Nanobody design against a DUF433 domain-containing protein

The starting design was a 126-residue nanobody (VHH) that the model could not place on its target with any confidence. That target was a DUF433 domain-containing protein from Pseudomonadota, and the sequence used may be a single domain of it.

Target: MMSSAIRVQPVPFGVVPCFAGTQVPVKSMFDYLEAGETLDEYLEQYPSVTHTLAIKVLEDSRKSLLTN

Starting design: DVQLVESGGGLVQAGGSLRVSCAASGRTRILKTTGWFRQAPGKEREFVAAIDLSDGSTYYADSVKGRFTISRDSAKNTVYLQMNSLKPEDTAVYYCAASLIPAALLGSNEGLYPYWGQGTQVTVSS

This is the structural model for those sequences.
């Protein structure tokens, strides 16, 4: 089993998936990219999220879509 | 990029009212939340209020609840903080901040607001 770059973290109204070691919700990266903006610019806004961590989340999402 | 500009600060007597504004420009469509923070001299910056730009949900610090109202004008990309029943303790520099994260997931965590204005001074005299 590969280690996850995602941890579920408490927020005011529940728990959400966050980048591991941070309080940054993973959803915010996807929303930003879906708006047509670049990953590099996103990472400048949330520096606790490293490029390696962001790429790992993208790769794990791809694996999830392929569900064997 | 996103720029935030506060306006409307000033001097007001205790018990009075003041409205401050935060105008956003640039790539504003990425923003999910606009919030207000304040910092009095010698104190840590503290959360005041936030509004979710998609669903209009509002959140307030206990110290301002019932006295302050956050609202928005989507057509002008502007968020307002109406401050009523002002007290000398409300004296501070008020900062507008914006985030890519929906308000419900942010709480008062200022570290999750990447965009900040330069601040506007509000002074409440006795």
């Amino acid at each position: 089993m590969m280690s996850s770059a995602i941890r579920v973290q408490p927020v005011p109204f529940g728990v959400v998936p966050c980048f591991a070691g941070t309080q940054v919700p993973v959803k915010s990266m996807f929303d930003y990219l879906e708006a047509g903006e670049t990953l590099d610019e996103y990472l400048e806004q949330y520096p606790s999220v490293t490029h390696t961590l962001a790429i790992k989340v993208l790769e794990d999402s791809r694996k999830s879509l392929l569900t064997n | 990029d996103v720029q935030l500009v506060e306006s409307g600060g000033g001097l007001v007597q205790a018990g009075g009212s003041l409205r401050v504004s935060c105008a956003a420009s640039g790539r504003t469509r990425i923003l999910k939340t606009t919030g207000w923070f304040r910092q009095a001299p010698g104190k840590e910056r503290e959360f005041v209020a936030a509004i979710d730009l998609s669903d209009g949900s509002t959140y307030y610090a206990d110290s301002v609840k019932g006295r302050f109202t956050i609202s928005r004008d989507s057509a002008k990309n502007t968020v307002y903080l109406q401050m009523n029943s002002l007290k000398p303790e409300d004296t501070a520099v008020y900062y507008c901040a914006a985030s890519l994260i929906p308000a419900a997931l942010l709480g008062s965590n200022e570290g999750l607001y990447p965009y900040w204005g330069q601040g506007t001074q509000v002074t409440v005299s006795s």

All structures and binding outcomes described here were computed, and none was measured. Each trial applied script-chosen replacements to the best design so far, called the template, and was compared with it. Residues are numbered sequentially along each chain, with no antibody numbering scheme, and replacements always refer to the nanobody.

Trial 1. L105E, in CDR3, made the nanobody more likely to bind, by the model. With leucine there had been no reliable placement, whereas the glutamate settled against the target's V16, a strand residue. Its methylene groups could plausibly cover the valine while the charged tip stayed in water, though that contact alone does not explain the gain. This design became the template.

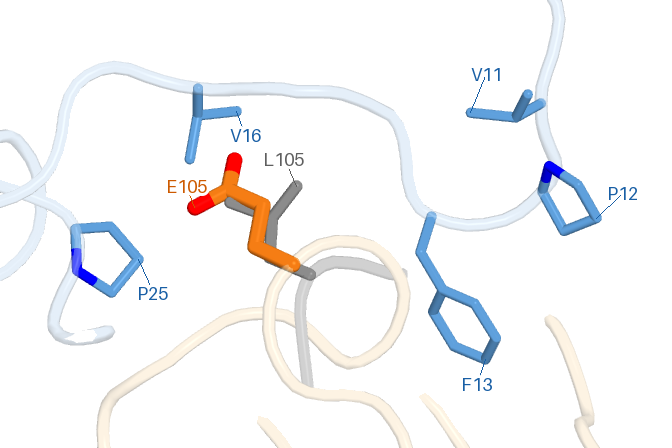
L105E near the target's V11, P12, F13, V16 and P25, with the old side chain gray, the new one orange and target residues blue. The close-ups each come from a single predicted structure, whose polar contacts are dashed; the text counts only contacts that most of the models share.

Trial 2. E110Q, also in CDR3, left the modelled interface about as good as before. Neither glutamate nor glutamine held a consistent contact with the target, so the charge at this position seemed to matter little. Elsewhere, the nanobody's R27 lost a hydrogen bond to the target's Y32 at no evident cost. The template kept E110.

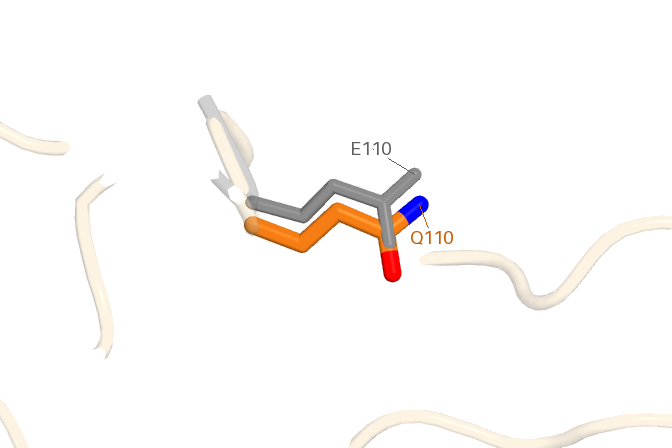
E110Q, with no target residue near enough to be drawn.

Trial 3. A104P, in CDR3, was expected to have little effect on affinity. Alanine lay against F13 in a target loop, and proline did the same while adding a backbone-to-backbone hydrogen bond with that residue. The extra bond brought no clear benefit, and alanine stayed.

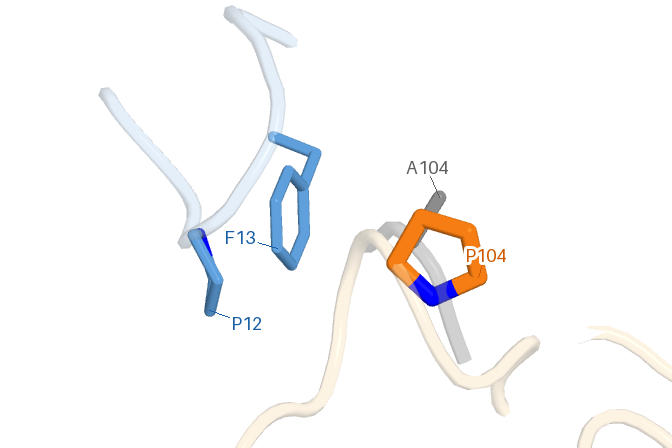
A104P beside the target's P12 and F13.

Trial 4. With L112I in CDR3, the modelled interface deteriorated sharply. Leucine had rested on the target's Q23, V24 and Y46, and its backbone had hydrogen-bonded to Y46. With isoleucine, the model could no longer settle on a placement for the nanobody. The two side chains are equally large, but isoleucine branches next to the backbone, which suggests that this site depended on shape as well as hydrophobicity. L112 was retained.

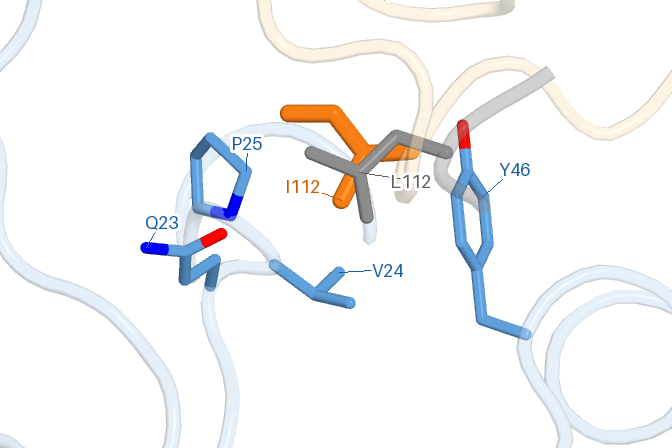
L112I with the target's Q23, V24, P25 and Y46.

Trial 5. I30T, in CDR1, was expected to enhance affinity. Both isoleucine and threonine sat against the target's helical Y32 and the loop residue E37, so the contacts did not show why. Threonine keeps the branched shape but is smaller and more polar, which may have suited a spot between an aromatic ring and a carboxylate. The replacement was carried forward.

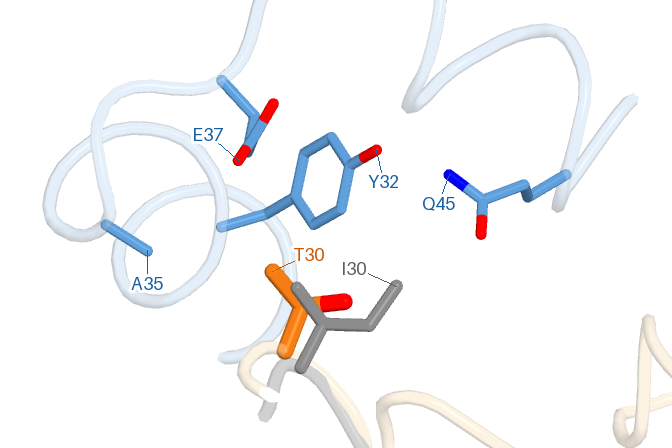
I30T near the target's Y32, A35, E37 and Q45.

Trial 6. A104P, now on the template containing T30, made binding neither more nor less likely, by the model. Alanine by this point had the backbone hydrogen bond to the target's F13 as well as the side-chain contact, and proline kept both. The nanobody's K32 also came to lie against the target's D31, and its L112 against the target's Y46, without shifting the outcome. The template was unchanged.

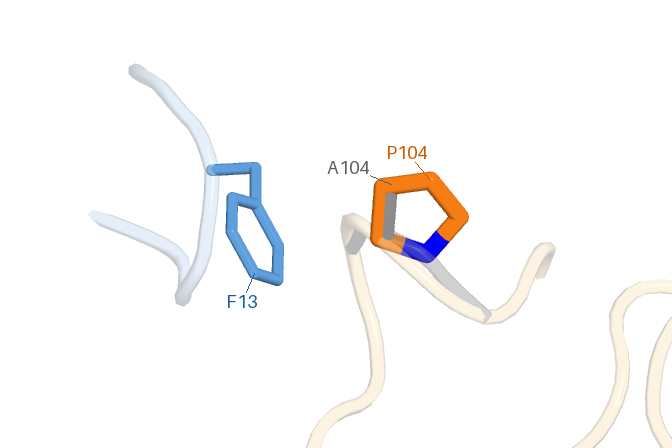
A104P next to the target's F13.

Trial 7. After R29K in CDR1, the modelled interface was of much the same quality. Arginine had formed a salt bridge with the target's E37 and a hydrogen bond to the backbone of its A35, while lysine had no lasting partner. Those particular bonds therefore appeared dispensable, perhaps because lysine still supplied positive charge near the acidic residue. Arginine remained in the template.

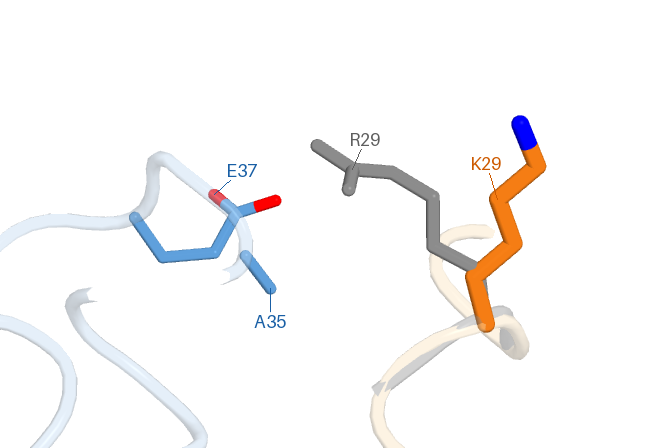
R29K with the target's A35 and E37.

Trial 8. R29L was expected to reduce affinity. Like lysine, leucine gave up arginine's bonds to the target's A35 and E37 and made no regular contact in their place. Since lysine had been tolerated, the likelier cause was the loss of positive charge, or the presence of a hydrophobic group at an exposed polar edge. The replacement was dropped.

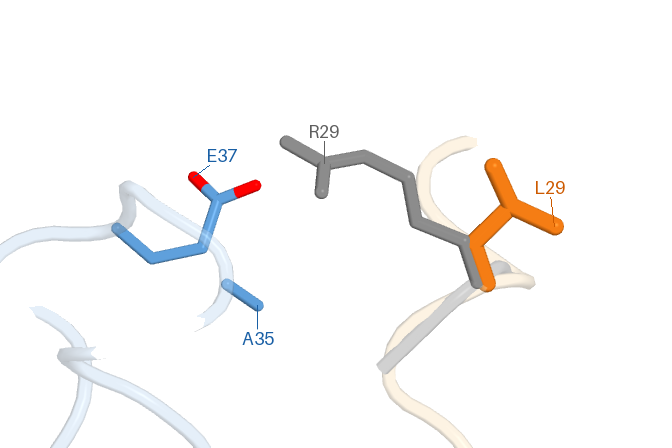
R29L with the target's A35 and E37.

Trial 9. R27N+L106I, in CDR1 and CDR3 respectively, improved the modelled interface. Arginine had lain along the target's E37 and formed salt bridges with both E37 and E41, whereas the shorter, neutral asparagine hydrogen-bonded to E37. At nanobody position 106, leucine and isoleucine alike only grazed the target's P12. The nanobody's E105 also gained a contact with the target's P25. Neither replacement was tested alone, so the credit could not be assigned, although the salt bridges from position 27 were evidently not essential. Both entered the template.

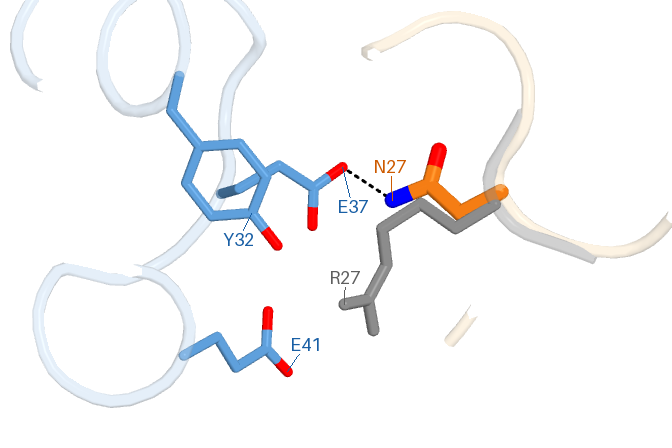
R27N, one of the paired replacements, near the target's Y32, E37 and E41.

Trial 10. On this template, A104P left the expected affinity essentially unchanged. Proline matched alanine in both the side-chain contact and the backbone hydrogen bond with the target's F13. Because proline has no amide hydrogen, the bond presumably used the nanobody's carbonyl oxygen, which either residue could provide. Alanine was kept.

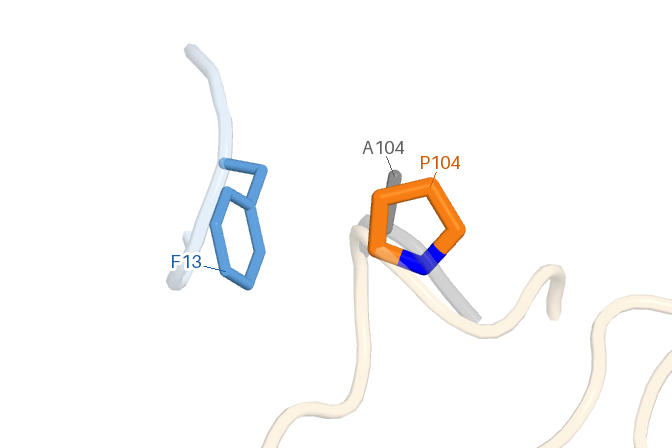
A104P and the target's F13.

Trial 11. L100Q, in CDR3, made the nanobody far less likely to bind, by the model. Leucine had nestled among the target's Y32, Y42 and Y46, with a backbone hydrogen bond to Y46. Glutamine kept that bond and added another to Y46, but lost touch with Y42, and the nanobody's T30 parted from the target's E37. The new hydrogen bond apparently could not pay for putting a polar amide among aromatic rings. The template kept leucine.

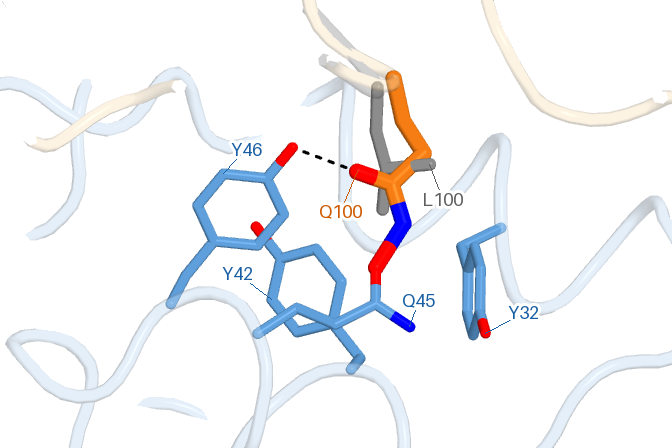
L100Q among the target's Y32, Y42, Q45 and Y46.

Trial 12. T30E caused a large deterioration in the modelled interface. Threonine had touched the target's Y32 and E37, while glutamate touched Y32 and A35 and no longer met E37. A longer, negative side chain was probably unwelcome between the target's acidic D31 and E37, where a compact neutral one had done better. The nanobody's K32 was no longer close to the like charge of the target's K27, but any relief was outweighed. T30 stayed.

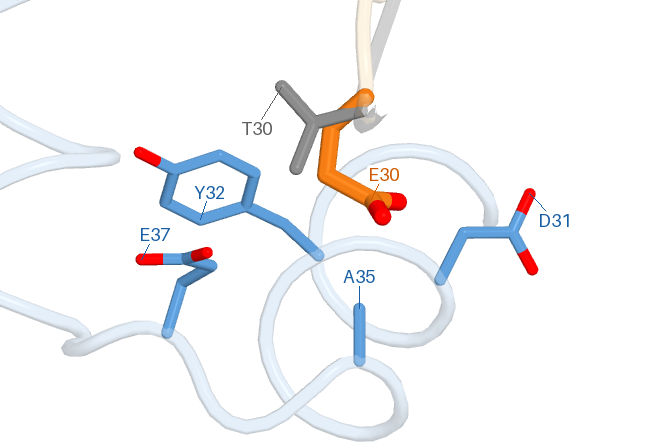
T30E near the target's D31, Y32, A35 and E37.

Trial 13. L100F was expected to reduce affinity greatly. Where leucine had fitted among the target's Y32, Y42 and Y46, phenylalanine left the nanobody without a dependable position on the target. Taken with the glutamine result, this suggested that the site selected for size and shape as well as nonpolar character, and that a rigid ring was too bulky. It was not adopted.

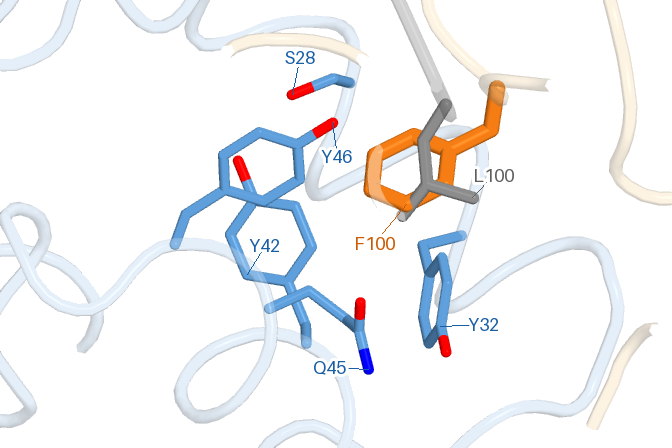
L100F with the target's S28, Y32, Y42, Q45 and Y46.

Trial 14. By the model, Y59F in CDR2 left the nanobody about as likely to bind. Either ring rested against the target's F13, so the aromatic surface seemed to supply the contact, with little contribution from the tyrosine hydroxyl. The template retained Y59.

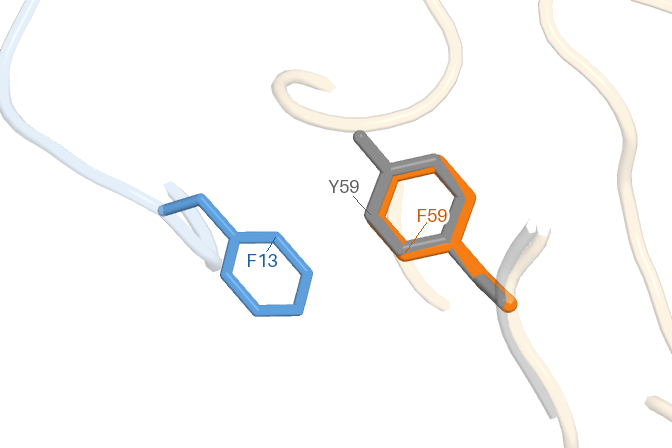
Y59F beside the target's F13.

Trial 15. The modelled interface improved with Y115H, at the end of CDR3. Tyrosine and histidine each lay against the target's helical Q45 and hydrogen-bonded to it. The smaller, more polar ring may have met the glutamine amide at a better angle, but the contacts themselves offered no explanation. H115 was carried forward.

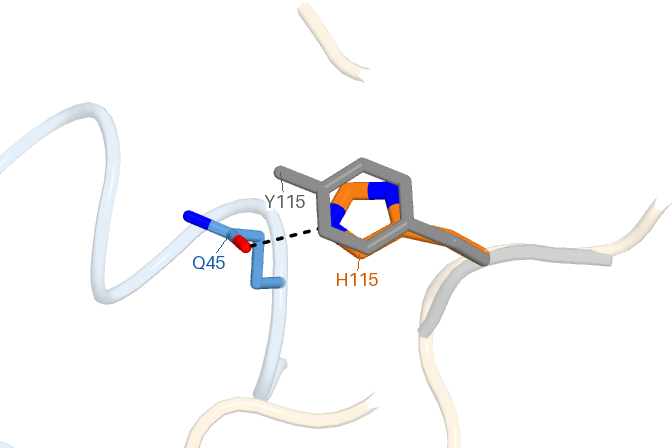
Y115H beside the target's Q45.

Trial 16. L100I+N109G, both in CDR3, made the nanobody less likely to bind, by the model. Isoleucine preserved leucine's contacts with the target's Y32, Y42 and Y46, including the backbone hydrogen bond, but missed the contact with Q45 that leucine made in this template. Glycine removed the asparagine's hydrogen bond to the target's Q23 and may also have loosened the loop. Either replacement could have been responsible, and neither was kept.

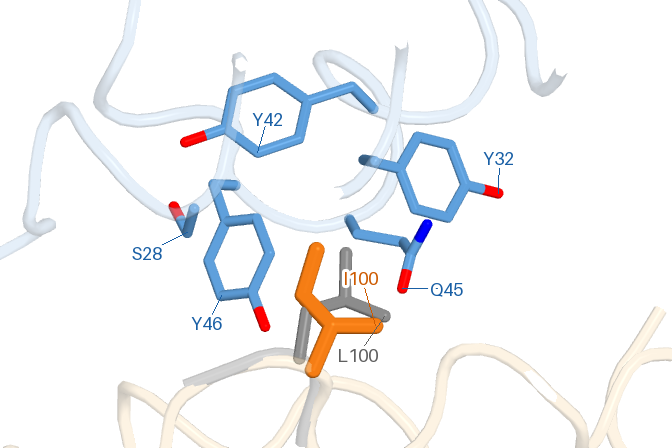
L100I, one of the paired replacements, among the target's S28, Y32, Y42, Q45 and Y46.

Trial 17. A104M had no appreciable effect on expected affinity. Methionine touched the target's F13 and formed the same backbone hydrogen bond as alanine, finding no new partner despite its length. As with proline, the interaction seemed to rest on the main chain and a modest nonpolar contact. Alanine remained.

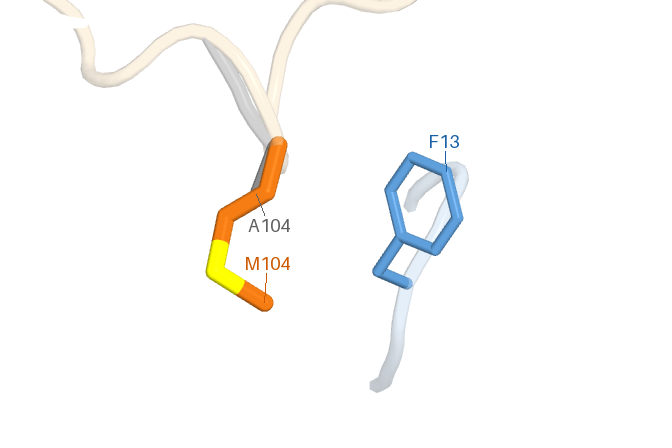
A104M next to the target's F13.

Trial 18. With I101E in CDR3, binding became much less likely, by the model. Isoleucine had covered the target's P25 and Y46. Glutamate still touched both and added hydrogen bonds to the target's S28 and Y46, but the nanobody's T30 lost the target's E37, and its E105 lost the target's V11 and P25. Partly burying a carboxylate probably cost more than the bonds returned, and repulsion from the nanobody's own E105 may have contributed. The template kept I101.

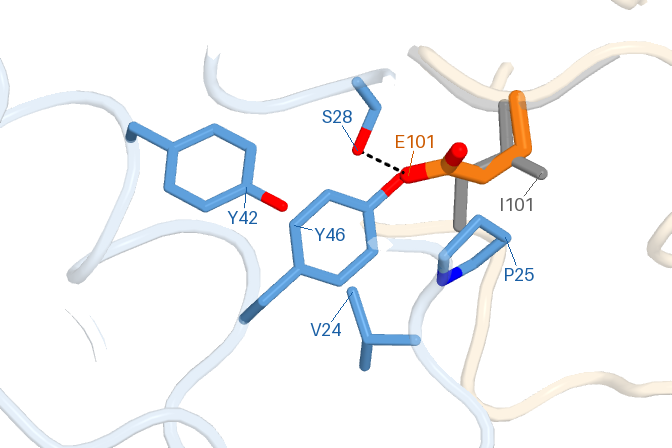
I101E near the target's V24, P25, S28, Y42 and Y46.

The best design overall was the template from trial 15, carrying R27N+I30T+L105E+L106I+Y115H. By the model it was far more likely to bind than the starting design, and its interface was predicted with confidence.

Final design: DVQLVESGGGLVQAGGSLRVSCAASGNTRTLKTTGWFRQAPGKEREFVAAIDLSDGSTYYADSVKGRFTISRDSAKNTVYLQMNSLKPEDTAVYYCAASLIPAAEIGSNEGLYPHWGQGTQVTVSS

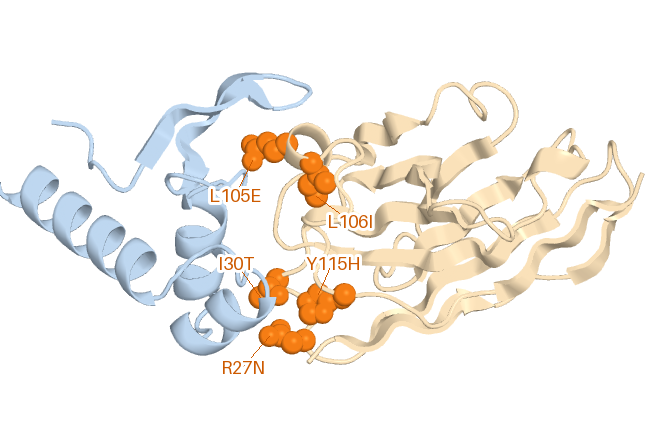
The whole final complex, with the target pale blue, the nanobody pale orange and the side chains that differ from the start as orange spheres.

For this target, the predictions favored a core of closely fitted aliphatic side chains from CDR3: L100 among the target's Y32, Y42, Q45 and Y46, I101 over its P25 and Y46, and L112 against its Q23 and V24. The target's Y46 was central, also hydrogen-bonding to the nanobody's S99 and L100 backbone and touching its P114.

Around that core, the predictions favored more polar residues: glutamate at 105 over the target's V11, V16 and P25, and histidine at 115 against its Q45. Facing the target's E37, they favored a small neutral threonine at 30 and a positive side chain at 29. N27 and N109 hydrogen-bonded to the target's E37 and Q23 respectively, but neither was tested in isolation. The target's F13 was less selective, accepting alanine, proline or methionine at nanobody position 104 and either tyrosine or phenylalanine at 59.

The predictions argued against glutamate at nanobody position 30 or 101, leucine at 29, glutamine or phenylalanine at 100, and even the conservative isoleucine at 112. In the core, they favored preserving shape and nonpolar contact over adding hydrogen bonds.